# A nanobody against glycine cleavage system protein H

The surface this nanobody covers on bacterial glycine cleavage system protein H takes in an acidic loop, adjacent strands and the side of a short helix. Every structure and every effect on binding described here comes from computation, not experiment.

Target sequence: MNPDRLVFPDDLYYDQKHGWASIDNNVVTQGLTDFGQFIAGNIIFIELPIIGKEMIQGKNLLSIESGKWVGRLPAIISGKIIAINEDLRRKPSLINESPYKKGWFVKMEISNQQEILKLMGSGTDLLNDFIKIEIERYKNIFE

Starting binder sequence: DVQLVESGGGLVQPGGSLRLSCAASESISGIKSLAWYRQGPGEQRELVAVIVGGVTTAYADSVKGRFTISRDNAKNMVYLLMSNLRPEDTAVYYCNRAGRGPWGQGTQVTVSS

Computed backbone of the complex, before any changes:
């Protein structure tokens, strides 16, 4: 797989754990990037958080499983869970099939807007440099 | 691509105020993230303030409480209101779509007694 074909949409923010954030009127939608779903493999299970839970940036948000691998993903920003994607309970592979649309995880009401400064904006040199490092880190998966 | 043109810089004394303006060549109502950056002499360009959507803002620690970013979609303008200016705020200031380049000429702000 040529890693240059992985998609990073405009107007999103990204963290260093392959999460994406779409921010609209102090509400964030979080999911796993195209890169993240590719390196994770086919996702067969997700453990979603409870609506109303307060999350802290960088702390555990949820768990995903792909075959023999289990990964924990951190909250991309601090906030209160106000929605979860129930479709992922029935069809967790939506994360692979539609990472930026049907595969979203949660929506959160942002509790600390300043944390946006710790994220990587789309199209930035910071994001591009991070992706290059991650391509090298996972090169055996892309070959 | 939308062109963003900075203006409003100048020479100001410490403690003074300036309002920087950023005029867009086309509608900004569909642009989520708009930001001000600055670059001092011999320094790397740094993010100063960002506005996401209409009301979500964040500021570098060095300017927090002194600077205010805003946008006026009807006028296709982004603003940076700077108050209580310090010599350390001396820089060329740039408006950008959250660092997506290309960068404009910027507007020089010089804070000096």
């Amino acid at each position: 797989m040529n890693p240059d074909r992985l998609v990073f949409p405009d107007d999103l923010y990204y963290d260093q754990k392959h999460g994406w954030a779409s921010i609209d009127n102090n509400v964030v939608t979080q999911g796993l990037t195209d890169f993240g779903q590719f390196i994770a493999g086919n996702i067969i299970f997700i453990e979603l958080p409870i609506i109303g839970k307060e999350m802290i940036q960088g702390k555990n948000l949820l768990s995903i499983e792909s075959g023999k691998w289990v990964g924990r993903l951190p909250a991309i920003i601090s906030g209160k869970i106000i929605a979860i994607n129930e479709d992922l309970r029935r069809k967790p592979s939506l994360i692979n099939e539609s990472p930026y649309k049907k595969g979203w995880f949660v929506k959160m009401e942002i509790s600390n807007q300043q944390e946006i400064l710790k994220l990587m904006g789309s199209g930035t040199d910071l994001l591009n440099d991070f992706i290059k490092i991650e391509i090298e880190r996972y090169k055996n998966i892309f070959e | 691509d939308v062109q963003l043109v900075e203006s409003g810089g100048g020479l100001v004394q410490p403690g003074g105020s300036l309002r920087l303006s950023c005029a867009a060549s086309e509608s900004i109502s569909g642009i989520k993230s708009l930001a001000w950056y600055r670059q001092g002499p011999g320094e790397q360009r740094e993010l100063v303030a960002v506005i996401v959507g209409g009301v979500t803002t964040a500021y570098a620690d060095s300017v927090k409480g002194r600077f205010t970013i805003s946008r006026d979609n009807a006028k296709n303008m982004v603003y940076l209101l700077m108050s209580n200016l310090r010599p350390e705020d001396t820089a060329v200031y740039y408006c950008n779509r959250a660092g997506r380049g290309p960068w404009g000429q910027g507007t020089q702000v010089t804070v000096s007694s």

Numbering is sequential along each chain, with no antibody scheme applied. At the start, the binder's CDR1 meets target Asp11, Tyr13, Ser22 and Ile23. CDR2 runs from target Tyr13, Ile23 and Asn26 to the helix bearing Gln113, Gln114 and Leu117, which the framework also touches. In CDR3, Arg100 forms a salt bridge with target Asp10.

All substitutions are in the binder. Each candidate is made from, and compared with, the parent sequence, meaning the best design so far.

## Ala98Gly

Problem: After Ala98Gly, does the binder bind the target more or less avidly?

Solution: More avidly, the prediction says. This CDR3 position only grazes target Thr124, before and after. The gains are in CDR2: Gly53 forms a backbone-to-backbone hydrogen bond with target Asn25, while Thr56 adds a hydrogen bond to target Asn26 and packs against target Ile116. Removing a methyl group may let the binder settle closer. This candidate becomes the parent sequence.

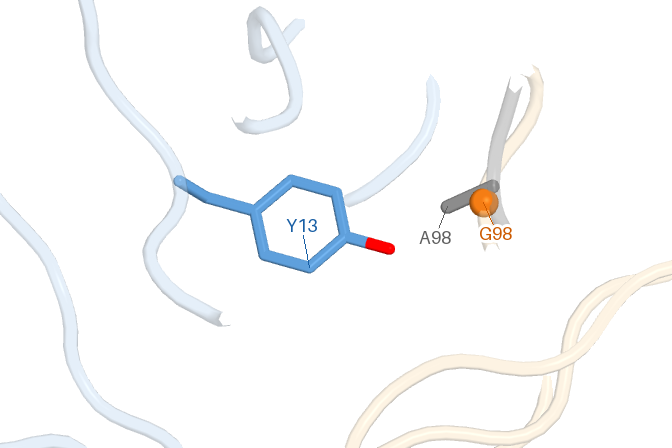
Ala98Gly near target Tyr13, with the old side chain gray, the new one orange and target residues blue. The close-ups each come from a single predicted structure, whose polar contacts are dashed; the discussion ignores those that don't recur across predictions.

## Gly98Arg

Problem: Would Gly98Arg leave the binder binding any differently from the parent sequence?

Solution: Yes, it is predicted to bind more weakly. Arginine reaches much further, packing against target Tyr13 and Ile116 and hydrogen-bonding to Tyr13 and the target backbone at Ile116 and Leu119. But Ser33 loses its packing on target Tyr13, and the hydrogen bonds just gained by Gly53 and Thr56 vanish. The long side chain apparently makes its contacts at the other loops' expense. Gly98 stays.

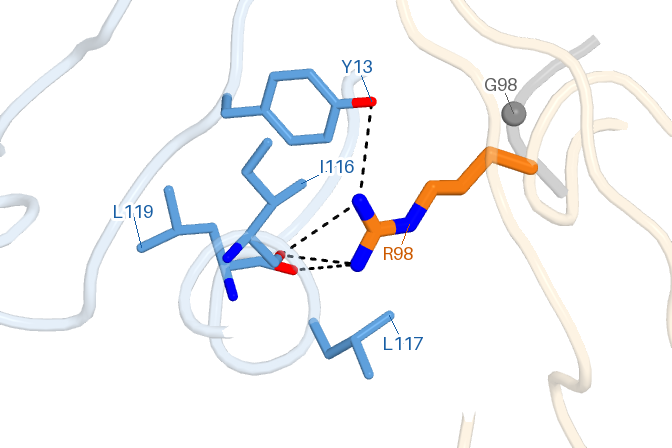
Gly98Arg with target Tyr13, Ile116, Leu117 and Leu119.

## Lys32Arg and Ser33Ile

Problem: Good or bad for binding: Lys32Arg with Ser33Ile?

Solution: Good, as modelled. In CDR1, Arg32 keeps lysine's salt bridge to target Asp24, drops the hydrogen bond to target Ser22, and bonds to the target's Ile23 backbone and, through its own backbone, to target Asp11. Ile33 gives up serine's hydrogen bond to target Tyr13 but packs against both Tyr13 and Asp11. This candidate alone cannot divide the credit. Both substitutions enter the parent sequence.

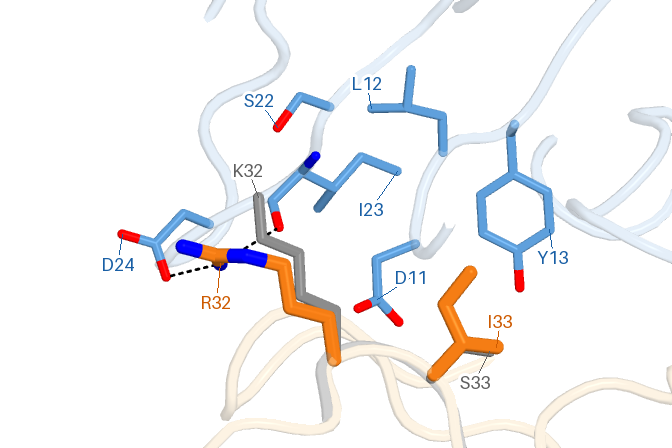
Lys32Arg and Ser33Ile with target Asp11, Tyr13, Ser22, Ile23 and Asp24.

## Gly53Ile

Problem: If the binder carried Gly53Ile, would its binding get stronger?

Solution: No, it is expected to weaken sharply. Gly53 in CDR2 lies backbone to backbone with target Asn25, and with isoleucine no reliable bound arrangement emerges. A branched side chain may lack room, or the loop may need glycine's flexibility. Gly53 is kept.

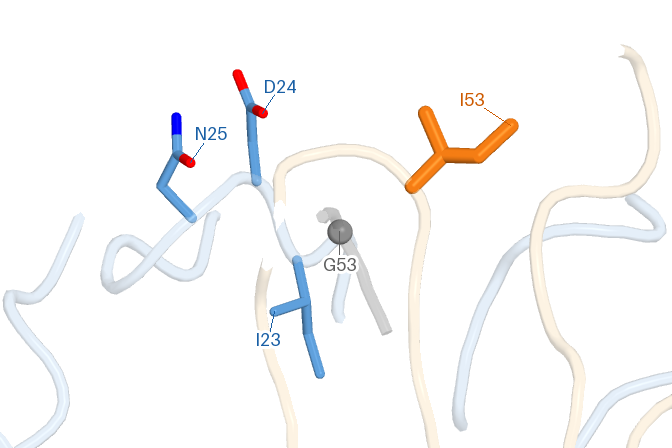
Gly53Ile beside target Ile23, Asp24 and Asn25.

## Ile33Gln

Problem: Would Ile33Gln strengthen the binder's grip?

Solution: No, the predicted grip is far weaker. Glutamine hydrogen-bonds to target Tyr13 and still packs against it, but packing on target Asp11 goes, along with Arg32's backbone bond to that residue. The polar contact seems a poor trade for nonpolar bulk, and Ile33 stays.

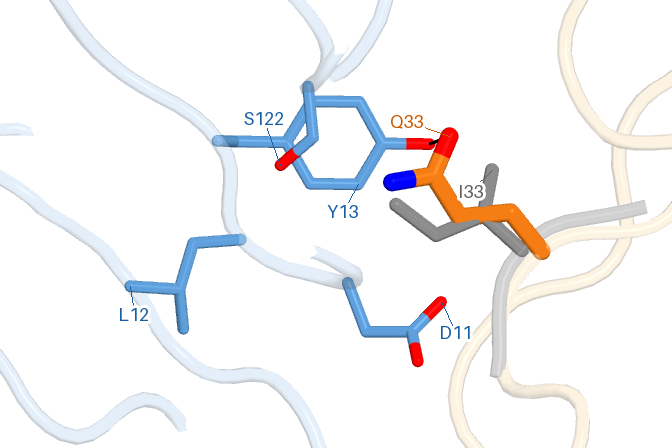
Ile33Gln with target Asp11, Leu12, Tyr13 and Ser122.

## Ile33Lys

Problem: After Ile33Lys, is binding more or less avid?

Solution: Much less avid, by prediction, and the binder's placement becomes uncertain. A positive charge near target Asp11 sounds attractive, but flexible lysine probably cannot reproduce isoleucine's compact fit against that residue and target Tyr13. The parent sequence stands.

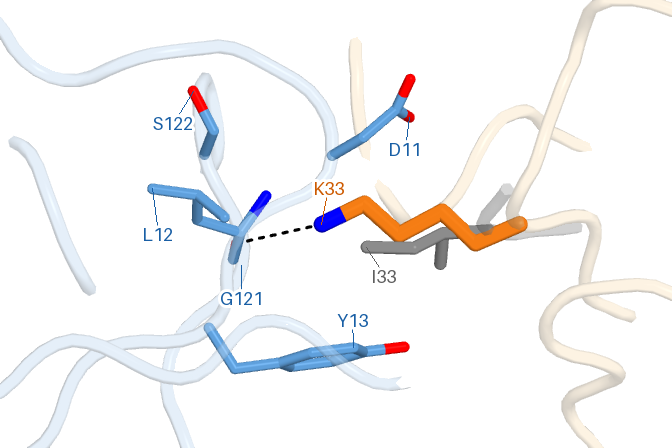
Ile33Lys with target Asp11, Leu12, Tyr13 and Ser122.

## Thr56Tyr

Problem: Would Thr56Tyr make any difference to binding?

Solution: Yes, computed binding is far weaker, with no dependable docking. Thr56 in CDR2 packs between target Ile23 and Gln113 while hydrogen-bonding to target Asn26. Tyrosine also has a hydroxyl, but carries it on a ring likely too large for this space. Thr56 remains.

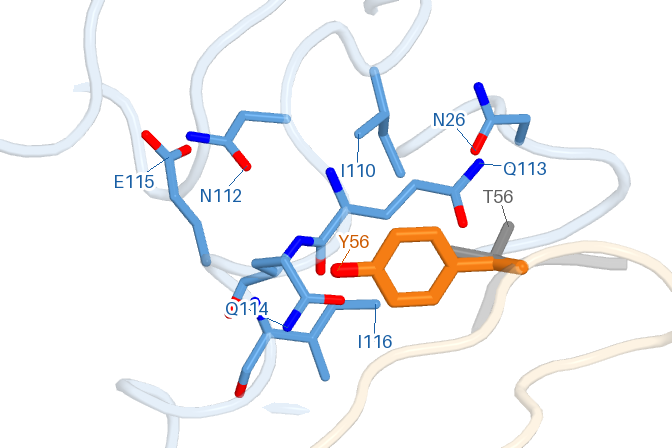
Thr56Tyr laid onto the parent's pose, near target Asn26, Gln113 and Ile116.

## Ile31Arg, Arg32Lys and Tyr59Asp

Problem: Are Ile31Arg, Arg32Lys and Tyr59Asp together good or bad for binding?

Solution: Very bad, in the prediction, which settles on no clear complex. In the parent, Ile31 in CDR1 brushes target Asp11, and Tyr59 in CDR2 bonds to target Gln114 through its backbone. Lysine has already been accommodated at 32, so suspicion leans toward the other substitutions, though neither is isolated. None is kept.

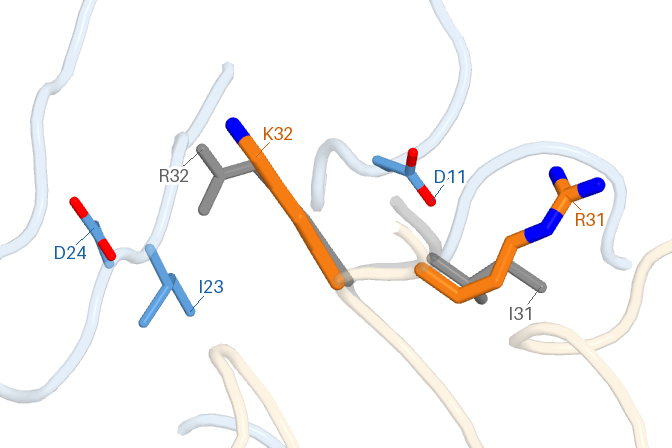
Arg32Lys and Ile31Arg with target Asp11, Ile23 and Asp24.

## Ile33Ser

Problem: If the binder returned to serine through Ile33Ser, would binding get stronger?

Solution: No, modelled binding falls steeply. Serine regains its hydrogen bond to target Tyr13, but packing on target Asp11 and Arg32's backbone bond to it are lost, just as with glutamine. Because Arg32 is still present, this candidate isolates isoleucine's value. Ile33 stays.

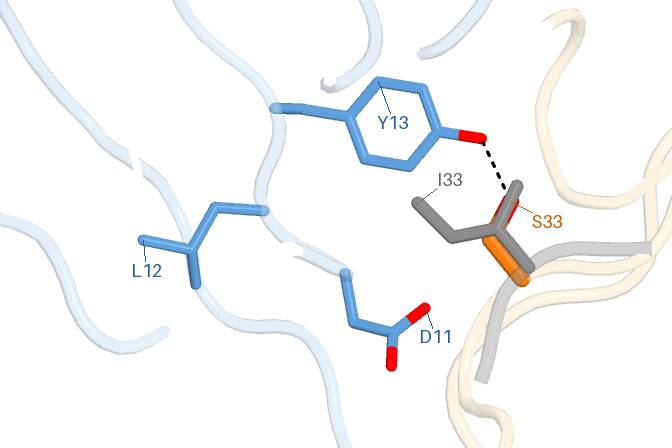
Ile33Ser with target Asp11, Leu12 and Tyr13.

## Gly53His and Thr57Asn

Problem: Would Gly53His with Thr57Asn tighten the grip?

Solution: No, it is predicted to loosen greatly, leaving no trustworthy arrangement. In the parent, these CDR2 residues use their backbones, Gly53 bonding to target Asn25 and Thr57 to target Gln113. Histidine may crowd the loop as isoleucine seemed to, but Thr57Asn could contribute. Both are dropped.

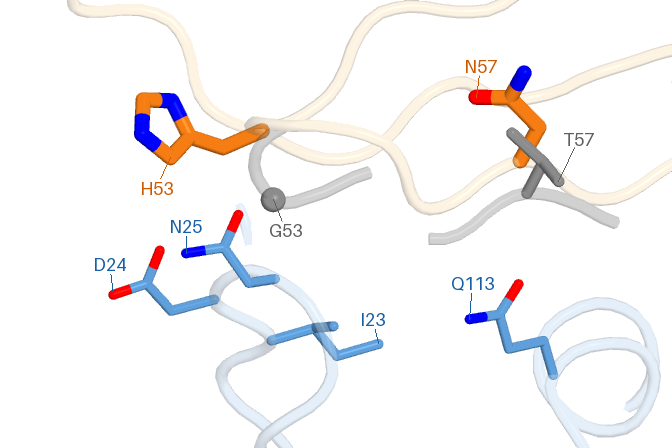
Gly53His and Thr57Asn with target Ile23, Asp24, Asn25 and Gln113.

## Ala58Thr

Problem: After Ala58Thr, does the binder hold on more or less avidly?

Solution: Far less avidly, it is predicted, and no convincing complex forms. Ala58 in CDR2 rests its methyl group against target Gln114 and Leu117. Even threonine's modest extra bulk and polarity may be too much against this helix. Ala58 is retained.

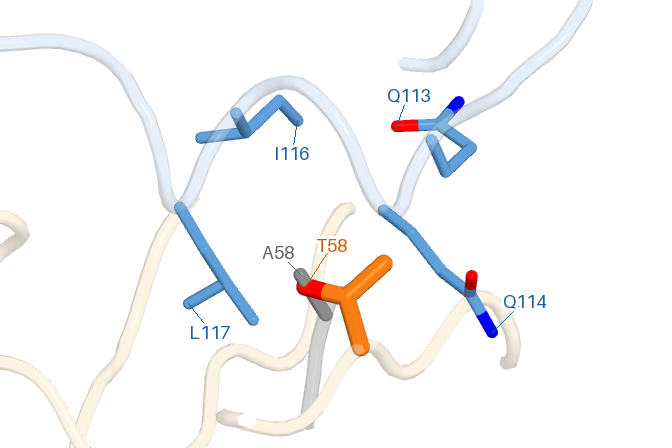
Ala58Thr against target Gln113, Gln114, Ile116 and Leu117.

## Gly53Val, Val55Ala and Arg100Lys

Problem: Would Gly53Val, Val55Ala and Arg100Lys leave binding any different?

Solution: Yes, far weaker by computation, with the binder's position unresolved. Alanine trims Val55, which packs against target Asn25 from CDR2, while lysine preserves the charge facing target Asp10. Another side chain at 53 is a plausible cause, though the effects cannot be separated. The parent sequence is unchanged.

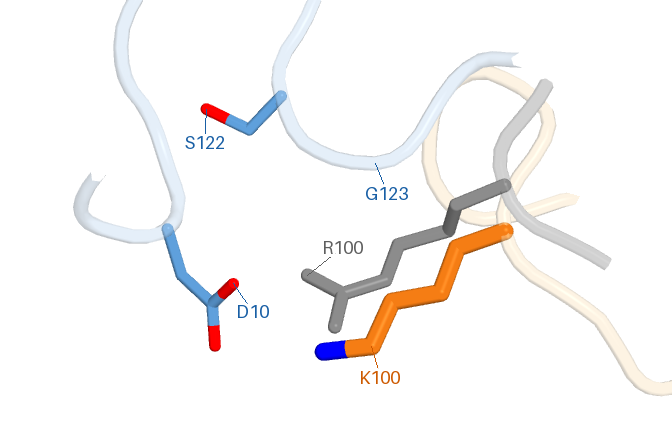
Arg100Lys laid onto the parent's pose, with target Asp10, Ser122 and Gly123.

## Gly53Ile, Thr57Ala and Gly99Asp

Problem: Good or bad for binding: Gly53Ile, Thr57Ala and Gly99Asp?

Solution: Very bad, as modelled, again without a credible complex. Gly53Ile did this alone, so we learn little about Thr57Ala beside target Gln113, or about Gly99Asp, where CDR3 skims target Thr124. None goes forward.

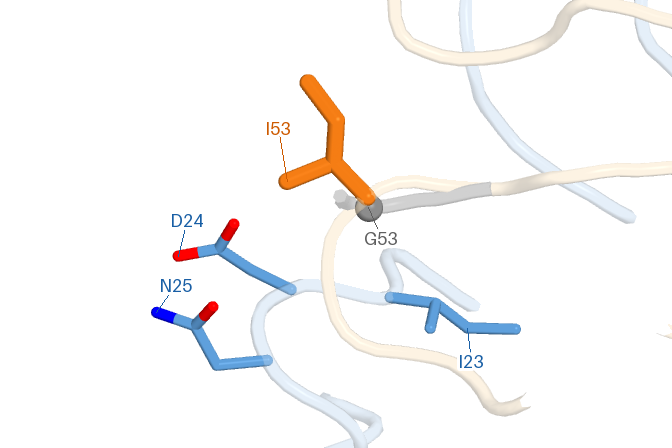
Gly53Ile laid onto the parent's pose, beside target Ile23, Asp24 and Asn25.

## Arg32Lys, Gly54Gln and Arg100Lys

Problem: If the binder carried Arg32Lys, Gly54Gln and Arg100Lys, would binding get stronger?

Solution: Yes, it is expected to. Lys32 keeps the contacts with target Asp11 and Asp24 and trades the bond to the target's Ile23 backbone for one to Ser22. Lys100, like arginine, pairs with target Asp10 and packs against target Gly123. Position 54 in CDR2 makes no lasting contact either way. Nearby, Val55 gains packing on target Asn26 while Gly53 loses its bond to target Asn25, so that bond is evidently dispensable.

These small shifts do not clearly explain the gain or credit any one substitution. All three join the parent sequence.

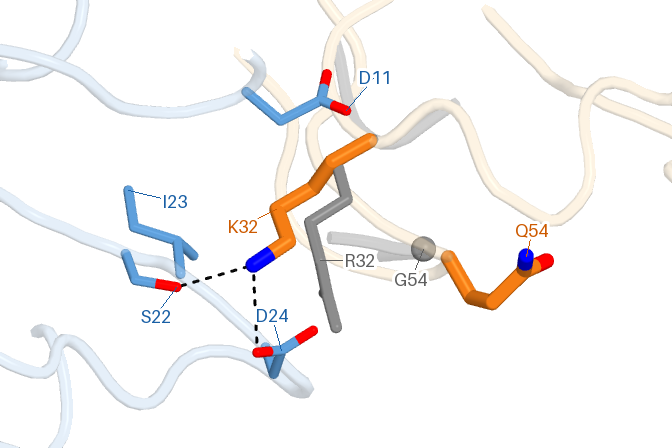
Arg32Lys and Gly54Gln with target Asp11, Ser22, Ile23 and Asp24.

## Ile33Ser and Gly99Asp

Problem: Would Ile33Ser with Gly99Asp strengthen the grip?

Solution: No, the computed grip is much weaker. Asp99 packs against target Thr124, but Ser33 again bonds to target Tyr13 and loses hold of target Asp11. Lys32's backbone bond to that aspartate and Val55's packing on target Asn26 also go. Ile33Ser alone was very costly earlier, so Asp99's effect remains unclear. Neither is adopted.

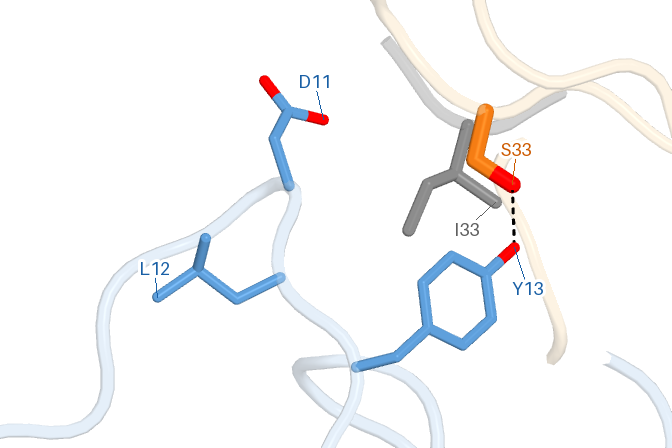
Ile33Ser beside target Asp11, Leu12 and Tyr13.

## Ile31His, Lys32Phe and Val52Tyr

Problem: After Ile31His, Lys32Phe and Val52Tyr, is binding more or less avid?

Solution: Far less avid in the model, which cannot place the binder with confidence. Phenylalanine cannot make Lys32's salt bridge to target Asp24, and tyrosine may overfill the spot where Val52 of CDR2 meets target Tyr13 and Ile23. Histidine replaces only a glancing contact with target Asp11. The blame cannot be divided, and the parent sequence stands.

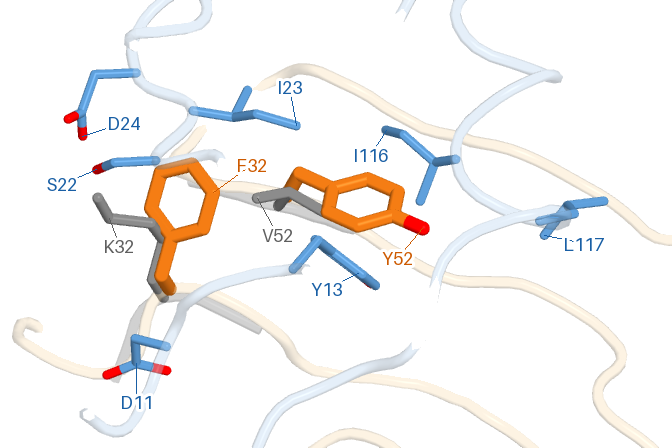
Lys32Phe and Val52Tyr laid onto the parent's pose, with target Asp11, Tyr13, Ile23 and Asp24.

## Tyr59Arg, Gly98Met and Gly99Ala

Problem: Would Tyr59Arg, Gly98Met and Gly99Ala change how the binder binds?

Solution: Yes, predicted binding is much weaker, and no firm arrangement appears. Methionine restores bulk at 98, where glycine outperformed both alanine and arginine. That is one possible cause, but enlarging Gly99 near target Thr124 or disturbing Tyr59's backbone bond to target Gln114 may also matter. All are discarded.

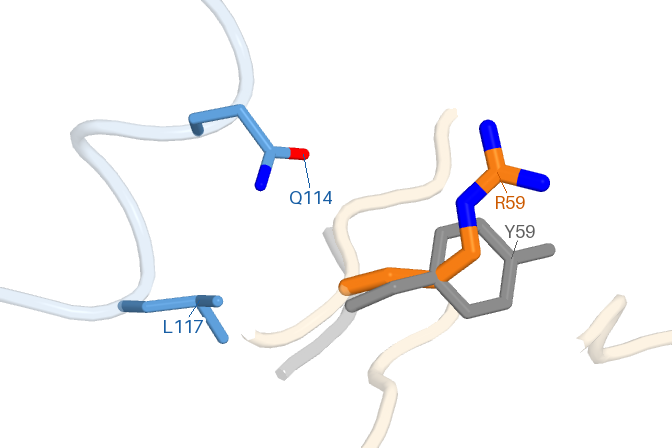
Tyr59Arg with target Gln114 and Leu117.

## Ile31Met, Thr56Asn and Arg97Leu

Problem: Are Ile31Met, Thr56Asn and Arg97Leu good or bad for binding?

Solution: Very bad, by prediction, with no reliable complex. Leucine removes the salt bridge between Arg97 in CDR3 and target Asp11, which Ile31 only brushes. Asparagine may not match Thr56's combination of packing and hydrogen bonding at target Ile23, Asn26 and Gln113. No substitution is isolated, and none is kept.

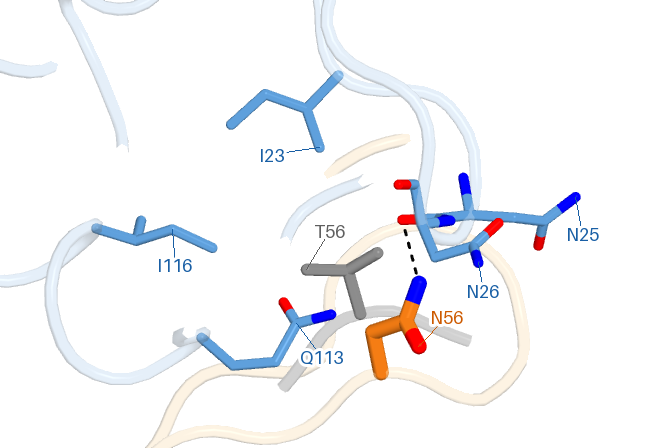
Thr56Asn with target Ile23, Asn25, Asn26, Gln113 and Ile116.

## What this target wants from a binder

The best design carries Ser33Ile, Gly54Gln, Ala98Gly and Arg100Lys, with position 32 back at lysine. It is predicted to bind far better than the start, through a confidently modelled interface.

Final binder sequence: DVQLVESGGGLVQPGGSLRLSCAASESISGIKILAWYRQGPGEQRELVAVIVGQVTTAYADSVKGRFTISRDNAKNMVYLLMSNLRPEDTAVYYCNRGGKGPWGQGTQVTVSS

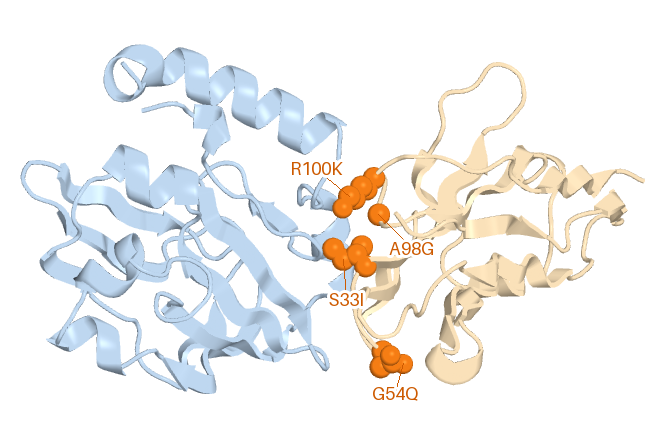
The final complex, with the target pale blue, the binder pale orange and side chains that differ from the start as orange spheres.

The predictions favor positive side chains facing the target's aspartates: binder Lys32 at Asp24, Arg97 at Asp11 and Lys100 at Asp10. Either lysine or arginine can form the bridge at 32 and 100. At 33 they favor nonpolar isoleucine against target Asp11 and Tyr13, well ahead of serine, glutamine or lysine.

In CDR2 they favor compact residues: Val52 on target Tyr13 and Ile23, Val55 on Asn25 and Asn26, Thr56 bonding to Asn26, and Ala58 against the helix. The backbones of binder Thr57 and Tyr59 secure that helix at target Gln113 and Gln114. Glycine is preferred at binder positions 53 and 98.

The predictions argue against added bulk at 53, 56, 58 and 98, and against winning a hydrogen bond at the expense of a close fit nearby.